Target: structural protein from the Bacillus cereus group (possibly one domain of it): TDIWLSFSELNSSPGLEAENEGKTTNVMYQVDIWSMAPIKTQLKSAVQAAMKKLSFQRLSTYPDYEMDTKIYRYGFRFVTEIIN
Starting binder, a nanobody: QVQLQESGGGLVQAGGSLRLSCAVSGSGFWILITDWYRQAPGKQRELVASLTIDDRTKYADSVKGRFTITRDNAKNTVYLQMNSLKPEDTAVYYCHAEALLLLGNPPTEDYWGQGTQVTVSS

Modelled complex:
């Protein structure tokens, strides 16, 4: 296929903390859309909506284009807070 | 598109173990959630275990502590490890996935496997 997604964990850190124990963990993820053609806004929006349904919060986005391979990339940084 | 194939079912004695596999194949999609459901004769289909893309899990109360859902991304396969099996676990087990289609308009679609029989004898 000429279009695909990748999903990677970047880091985790303590989230909500009680006086004597951690209650949650914040986990940061990178999601990338890769395409041989310009990436449509509908797909960008669909990815964001799917992640929001799974309780991820978008932190940032990063459009990119690889000149050497002529591959378009649209990256998201997401975070979620999970209960320990 | 998305194809789900269950395997690993069979007949097992009470107290025994089985591991179910759900192999995912196809292209043009992105799996967000993979679930196991089961349906015993005369009963409604029920969620057994759920696994998100970021490895969060949920389990039915009746299987908590006995069943474990895991994923092997290299094999595109999700597993259900079933330990301490009881006759009440007898059912057809179905793999289910929610997936984002990459080349279409629908935001997500549901896919089901054909099921695998698990029978637990006393």
């Amino acid at each position: 296929t000429d279009i695909w997604l990748s999903f990677s964990e970047l880091n985790s850190s303590p989230g909500l903390e009680a006086e004597n124990e951690g209650k949650t963990t914040n986990v940061m993820y990178q999601v990338d859309i890769w395409s041989m053609a310009p990436i449509k806004t509908q797909l960008k929006s669909a990815v964001q909506a799917a992640m929001k349904k799974l309780s991820f919060q978008r932190l940032s986005t990063y459009p990119d284009y690889e000149m050497d391979t002529k591959i378009y990339r649209y990256g998201f940084r997401f975070v979620t807070e999970i209960i320990n | 598109q998305v194809q789900l194939q269950e395997s690993g079912g069979g007949l097992v004695q009470a107290g025994g173990s089985l591991r179910l596999s759900c192999a995912v194949s196809g292209s043009g999609f992105w799996i967000l959630i993979t679930d196991w459901y089961r349906q015993a004769p005369g009963k409604q289909r029920e969620l057994v275990a759920s696994l998100t893309i970021d490895d969060r899990t949920k389990y039915a109360d009746s299987v908590k502590g006995r069943f474990t859902i895991t994923r092997d991304n290299a094999k595109n396969t999700v597993y259900l490890q079933m330990n301490s099996l009881k006759p009440e676990d007898t059912a057809v087990y179905y793999c289910h996935a929610e997936a984002l289609l990459l080349l279409g308009n629908p935001p997500t679609e549901d896919y089901w496997g054909q099921g695998t029989q698990v029978t637990v004898s006393s």

Every structure and every outcome described here was computed, with each complex modelled and then judged at its binding interface; nothing was measured in a laboratory. Residues are numbered sequentially along each chain as shown.

## D55->S/T108->I

These two substitutions sat in different loops of the nanobody, D55 in CDR2 and T108 near the end of CDR3. In the starting design, neither side chain made steady contact with the target. The variant exchanged an acidic residue for a small polar one, and a polar threonine for a greasy isoleucine.

It ranked better than the starting design and became the new template. S55 still touched nothing on the target, while I108 now rested against A50 on a target helix. A hydrophobic side chain suits an alanine surface, which may explain part of the gain, but the two changes were made together and neither can be given the credit alone.

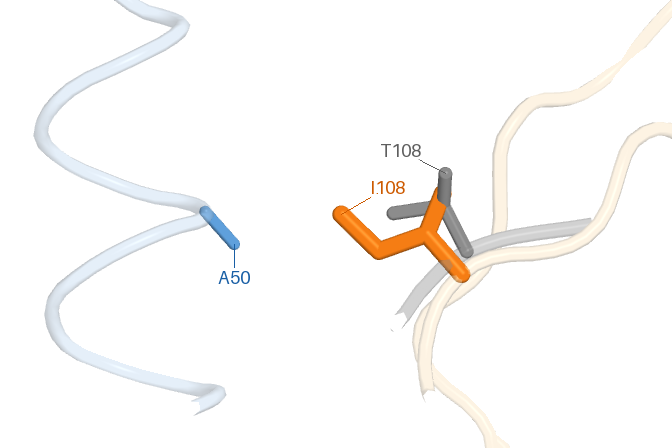
Close-up of T108->I, with the old side chain in gray, the new one in orange and the target's A50 in blue. Dashes in these pictures mark polar contacts in a single prediction; only those that persist from model to model count as bonds in the text.

## R56->Y/L102->I

R56, in CDR2, used its side chain to hydrogen-bond to the backbone of the target's L54, at the end of a helix. L102, in CDR3, was buried against I3, W4 and L5 on a target strand. The variant replaced the long, charged arginine with an aromatic tyrosine, and the leucine with its branched isomer, isoleucine.

This variant ranked far worse, so the template stayed as it was. The model could not place the new complex reliably, which leaves no trustworthy contacts to read for either new residue. Losing arginine's charge and reach is a plausible cause, but the pair was never separated, and the reshaped leucine may have contributed.

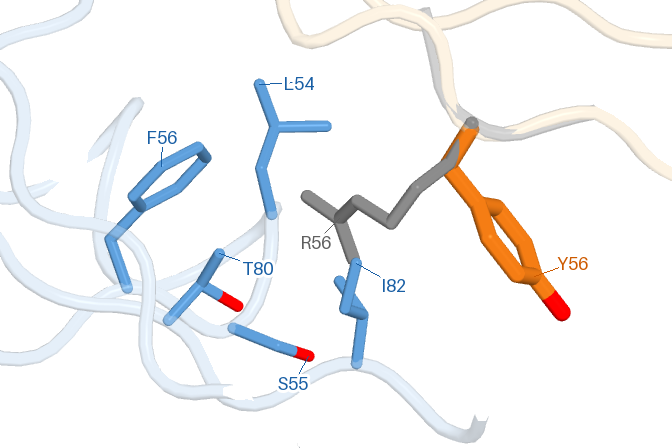
Close-up of R56->Y, laid onto the earlier design's pose, with the target's L54, S55, F56, T80 and I82.

## L100->F

L100 sat in CDR3, pressed against A46 and V47 on a target helix. Phenylalanine is also hydrophobic, but bulkier and flat. The question was whether more surface would mean a better fit.

The variant ranked worse, and the template was kept. F100 actually touched more of the target, reaching L5, L43 and A50 as well as A46 and V47. Elsewhere, the binder's R56 gained packing on I82, but L32 lost its contact with A50, and L102 lost its contact with I3. The likely reason is size: the larger ring seems to have claimed space at the expense of neighboring hydrophobic residues.

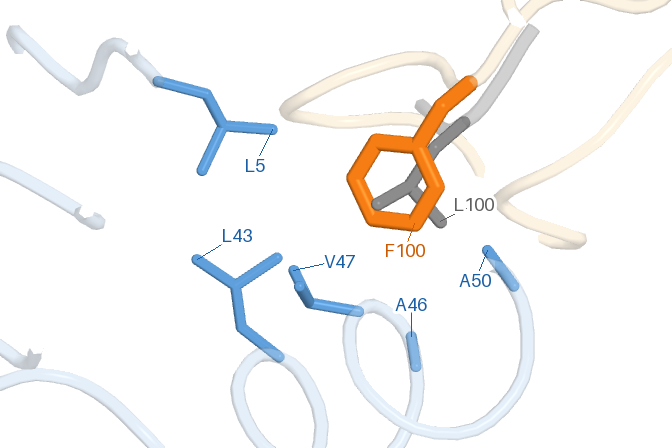
Close-up of L100->F, with the target's L5, L43, A46, V47 and A50.

## D54->I

D54, in CDR2, lay against F7 and Y29 on the target's strands and F56 in a loop. An acidic residue among three aromatic rings might look like an invitation to go hydrophobic, and isoleucine did just that.

The substitution was predicted to destabilize the complex, and the template did not change. I54 touched the same three target residues. The binder's T52 even gained packing on L54, and R56 gained a hydrogen bond to T80. A count of contacts therefore does not explain the result. One possibility is that the aspartate's negative charge or polarity mattered here, and isoleucine offers neither.

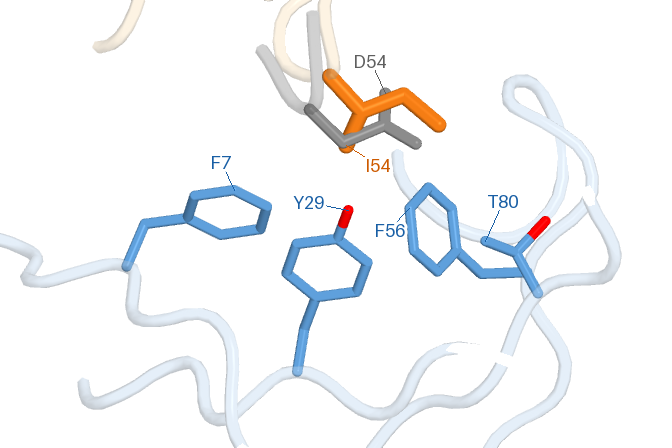
Close-up of D54->I, with the target's F7, Y29, F56 and T80.

## W30->F/S55->G

W30, in CDR1, spread its large ring system over L5, F7, V31 and M51 of the target. S55, in CDR2, had no steady contact. The variant trimmed the tryptophan to a smaller aromatic residue and the serine to glycine.

The result was about level with the template, which was retained. F30 kept its packing on L5 and F7 but no longer reached V31 or M51, and G55 touched nothing. Phenylalanine probably preserved enough aromatic, hydrophobic character to make up for the smaller footprint, though a paired test cannot rule out two small effects canceling out.

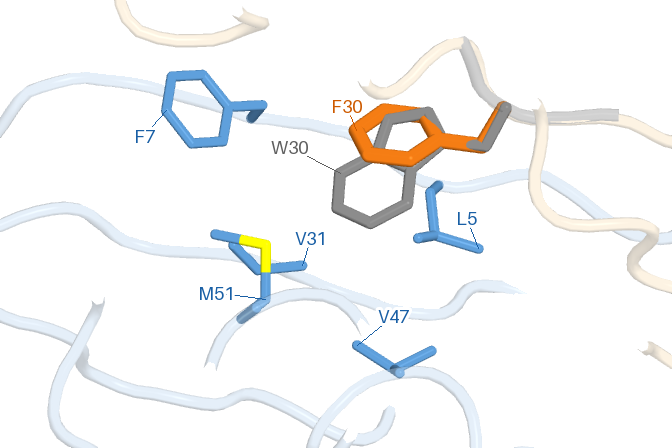
Close-up of W30->F, with the target's L5, F7, V31, V47 and M51.

## T52->R

T52, in CDR2, only grazed the target's L54. Arginine is far longer, carries a positive charge and can form several hydrogen bonds.

This single substitution was predicted to stabilize the complex, and it entered the template. R52 packed on L54 and hydrogen-bonded to that residue's backbone. R56, which had held that backbone before, now bonded to T80 instead and packed on I82, while P106 picked up contact with L43. The longer, polar side chain probably helped by turning a marginal contact into an anchored one.

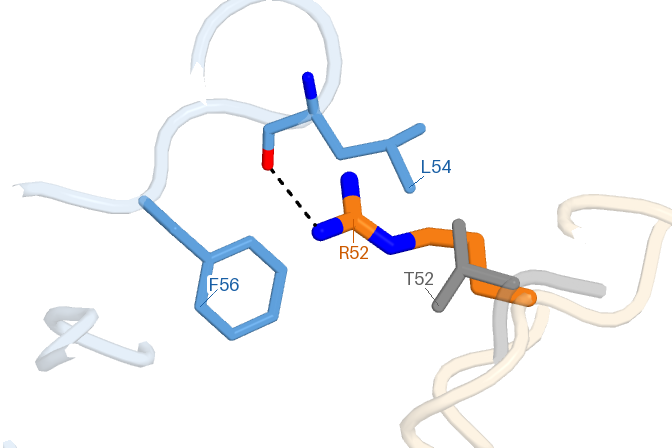
Close-up of T52->R, with the target's L54 and F56.

## R52->N

The next variant returned to the same position. R52 was now packing on the target's L54 and hydrogen-bonding to its backbone. Asparagine is still polar and can still form hydrogen bonds, but it is much shorter and has no charge.

It ranked far worse, and R52 stayed in the template. N52 made no steady contact with the target at all. Reach is the simplest explanation: polarity alone seems to be of little use here if the side chain is too short to get to L54.

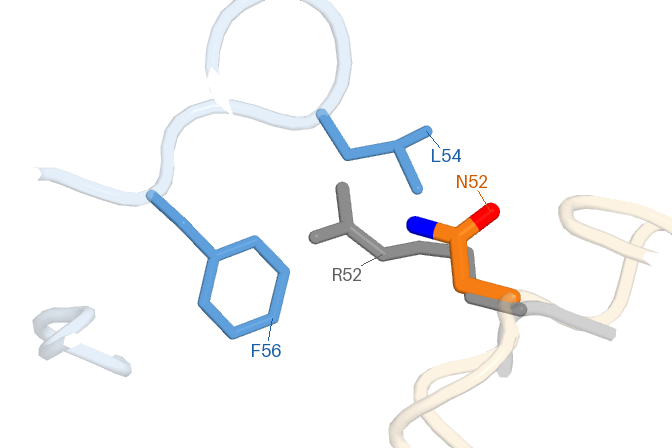
Close-up of R52->N, with the target's L54 and F56.

## D54->Y

Here D54 was tested again, still in contact with F7, Y29 and F56 on the target. Tyrosine brings an aromatic ring to an aromatic neighborhood, along with a hydroxyl group, but it is much larger than aspartate and uncharged.

The complex was predicted to be strongly destabilized, so D54 remained. Y54 stayed on F7 and Y29 but lost F56. The damage also spread to its CDR2 neighbors: R52 lost its hydrogen bond to the backbone of L54, and R56 lost both its bond to T80 and its packing on I82. The bulk of tyrosine probably disturbed the arrangement that both arginines depended on.

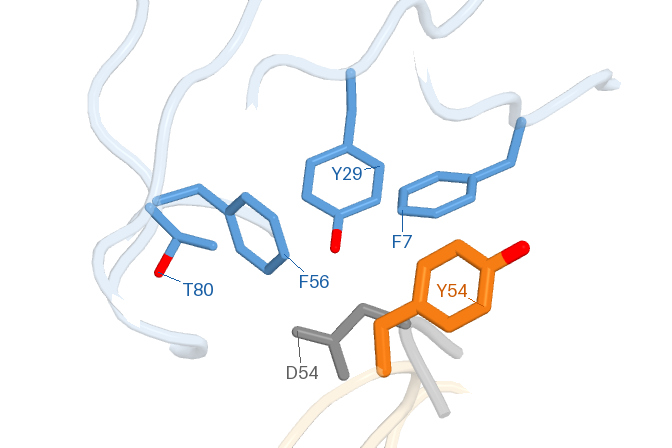
Close-up of D54->Y, with the target's F7, Y29, F56 and T80.

## S27->T

S27, in CDR1, sat at the edge of the interface, just brushing the target's first residue, T1. Threonine keeps the hydroxyl group and adds one methyl group.

The variant and the template came out about even, and the template was left alone. T27 did pack more firmly on T1, as the extra methyl would suggest. That small gain in contact brought no clear benefit, perhaps because it was so slight.

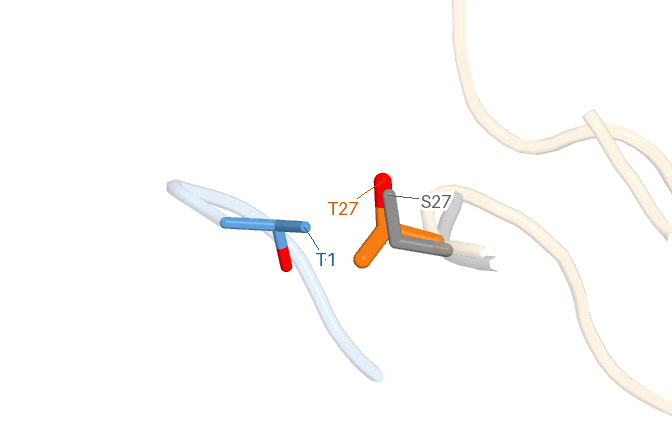
Close-up of S27->T, with the target's T1.

## P106->N/P107->A

Two neighboring prolines in CDR3 changed together. P106 packed on L43 and A46 of a target helix, while P107 had no steady contact. Asparagine introduced a polar side chain, and alanine a small, plain one. Both substitutions also removed proline's rigid ring from the loop.

The pair ranked better and was carried forward. N106 hydrogen-bonded to the side chain of Q42 and to the backbone of L43, and packed on both residues. The backbones of the binder's G104 and N105 also gained hydrogen bonds to Q42. A107 still touched nothing. Asparagine's polarity suits Q42, which probably helped, but a loop freed of two prolines may have mattered too, and the test does not separate them.

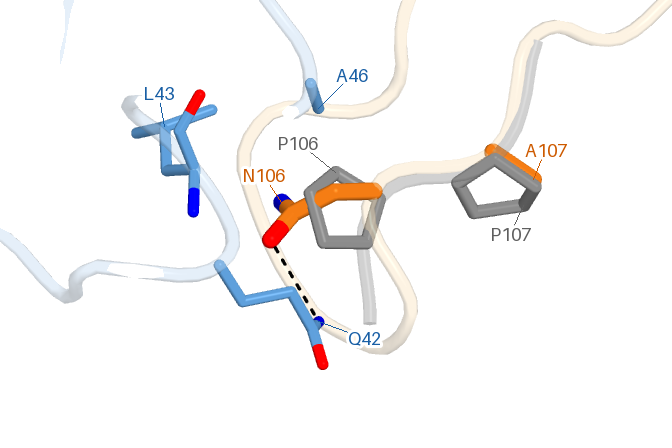
Close-up of P106->N/P107->A, with the target's Q42, L43 and A46.

## L100->Y/N106->P

This variant changed two CDR3 residues facing the same target helix. L100 packed on A46 and V47, and N106 held Q42 and L43 through hydrogen bonds and packing. Tyrosine put a larger, partly polar ring at 100, and proline returned at 106, this time beside A107.

It ranked far worse, leaving the template intact. Y100 kept only A46. P106 packed on Q42, L43 and A46 but lost the side-chain hydrogen bonds, and the G104 backbone bond to Q42 went too. Farther away, W30 lost F7 and L102 lost W4. Lost polar contacts and a poorly fitting ring are both reasonable suspects, and their shares cannot be divided.

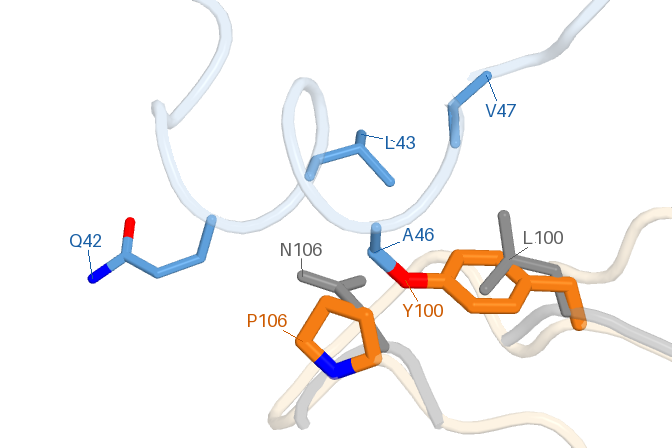
Close-up of L100->Y/N106->P, with the target's Q42, L43, A46 and V47.

## W30->F/I108->M

In the current template, W30 covered L5, F7, V31, V47 and M51 of the target, and I108 packed on A50. Phenylalanine again offered a smaller ring, while methionine offered a longer, more flexible hydrophobic chain.

There was no real difference in ranking, and the template stayed put. F30 held on to L5 and F7 only, M108 made just a light contact with A50, and the salt bridge between the binder's E98 and the target's K53 disappeared. Those losses would suggest a decline, and the contacts do not show why none appeared.

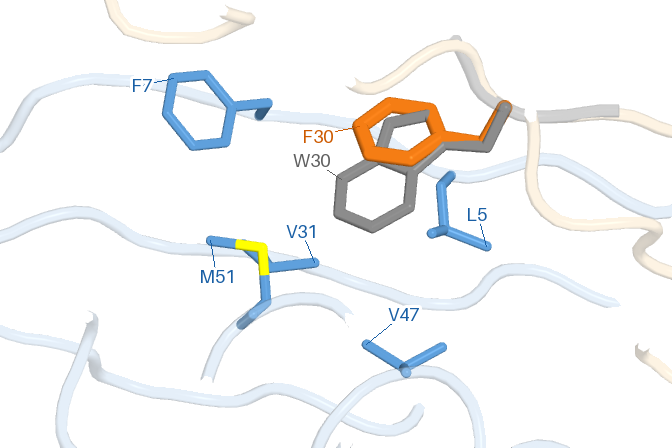
Close-up of W30->F, with the target's L5, F7, V31, V47 and M51.

## L32->R/I53->N

Both positions were hydrophobic contacts. L32, in CDR1, packed on A50 and L54 of the target, and I53, in CDR2, packed on F7. The variant put a charged residue at one and a polar residue at the other.

It ranked far worse, and both original residues were kept. The model gave no dependable placement for R32 or N53, so their new contacts cannot be described. Setting charge and polarity against greasy target residues is a likely cause, although the two substitutions cannot be judged separately.

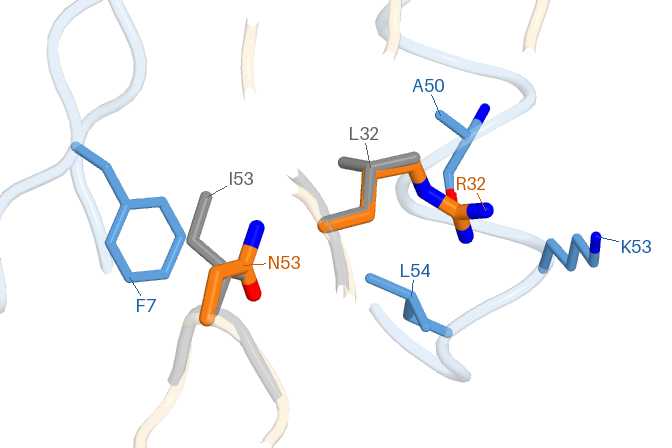
Close-up of L32->R/I53->N, laid onto the earlier design's pose, with the target's F7, A50, K53 and L54.

## I108->M

This variant tested the CDR3 methionine without any partner. I108 packed on the target's A50, and the substitution exchanged one hydrophobic side chain for another of similar size but greater flexibility.

The ranking was essentially unchanged, so I108 stayed. M108 had only a faint contact with A50. Since both residues are hydrophobic, the site may simply accept either, with little resting on how closely the side chain packs.

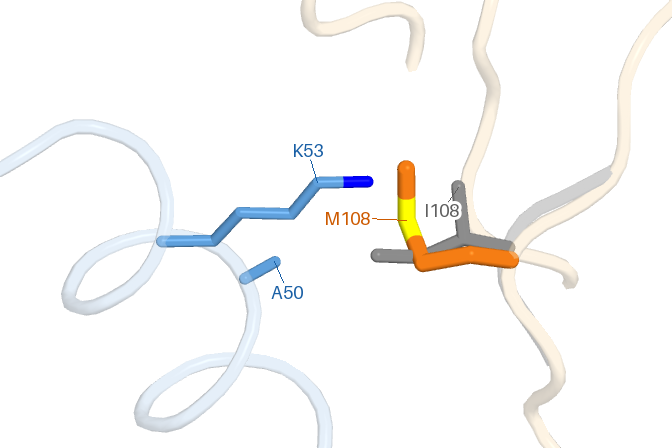
Close-up of I108->M, with the target's A50 and K53.

## R52->F

R52 still packed on the target's L54 and hydrogen-bonded to its backbone. Phenylalanine could keep the hydrophobic half of that interaction but not the polar half.

The variant ranked worse, and the arginine was kept. F52 did pack on L54. R56 swung back to hydrogen-bond with the L54 backbone, giving up its bond to T80. In effect, one arginine was left to cover work that two had shared, which probably accounts for the decline.

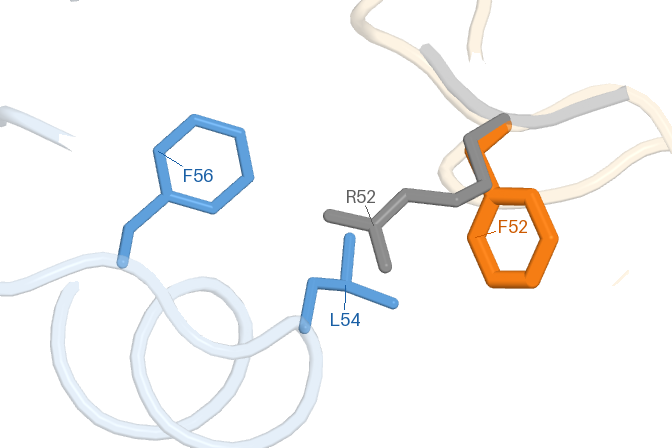
Close-up of R52->F, with the target's L54 and F56.

## D54->S/L101->I

D54 packed on F7, Y29 and F56 of the target, while L101, in CDR3, made only slight contact with L43. Serine kept some polarity at 54 but was smaller and uncharged. Isoleucine was a modest change of shape at 101.

The pair was predicted to destabilize the complex, and the template stood. S54 kept F56, lost its packing on F7, and made a hydrogen bond to Y29 through its backbone. I101 had no steady contact, R56 gained a bond to the backbone of E81, and W30 lost V47. The missing charge and smaller size at 54 may be to blame, but the change at 101 was not tested separately.

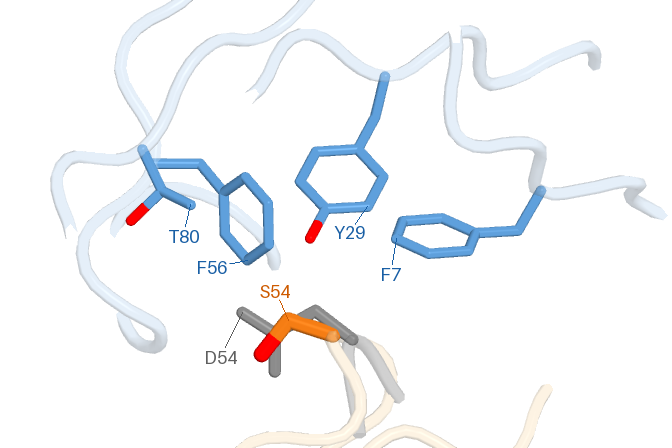
Close-up of D54->S, with the target's F7, Y29, F56 and T80.

## The final design

The best design overall was therefore the template formed by P106->N/P107->A, which also carried D55->S, T108->I and T52->R. It ranked far better than the starting binder, and its interface was modelled with confidence.

Final binder: QVQLQESGGGLVQAGGSLRLSCAVSGSGFWILITDWYRQAPGKQRELVASLRIDSRTKYADSVKGRFTITRDNAKNTVYLQMNSLKPEDTAVYYCHAEALLLLGNNAIEDYWGQGTQVTVSS

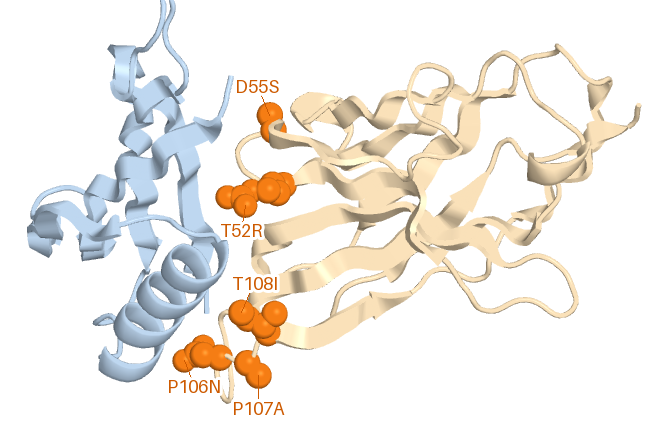
The whole final complex, with the target in pale blue, the binder in pale orange, and the side chains that differ from the start shown as orange spheres.

## What this target wants from a binder

The predictions favor a hydrophobic core ringed by well-placed polar contacts. In CDR1, W30 covers L5, F7, V31, V47 and M51 of the target. Phenylalanine appeared tolerable there, though it was only tried alongside other changes. L32 and I53 meet greasy target residues, and replacing them together with charged and polar side chains went badly.

CDR2 carries the clearest lessons. Position 52 favors a long, positively charged arginine that can both pack on L54 and bond to its backbone: threonine, asparagine and phenylalanine all ranked lower. Position 54 favors aspartate. Isoleucine and tyrosine each ranked worse alone, and serine did so with a partner, so neither added grease nor added bulk is advisable. R56 appears valuable for its contacts with T80 and I82, but it was only replaced together with L102.

In CDR3, position 100 favors leucine, a compact hydrophobic residue against A46 and V47; phenylalanine was worse despite touching more. L102 fills a hydrophobic site beside I3, W4 and L5, though its own importance was not isolated. Asparagine at 106 looks well suited to Q42 and L43, with the caution that it was always changed with a partner. Position 108 accepts isoleucine or methionine about equally.

The broader advice is to match the chemistry of each site instead of chasing contact count. Here, the predictions favor long arginines where the target offers backbone and polar groups, compact hydrophobic residues along its helix, and restraint about large rings in crowded places.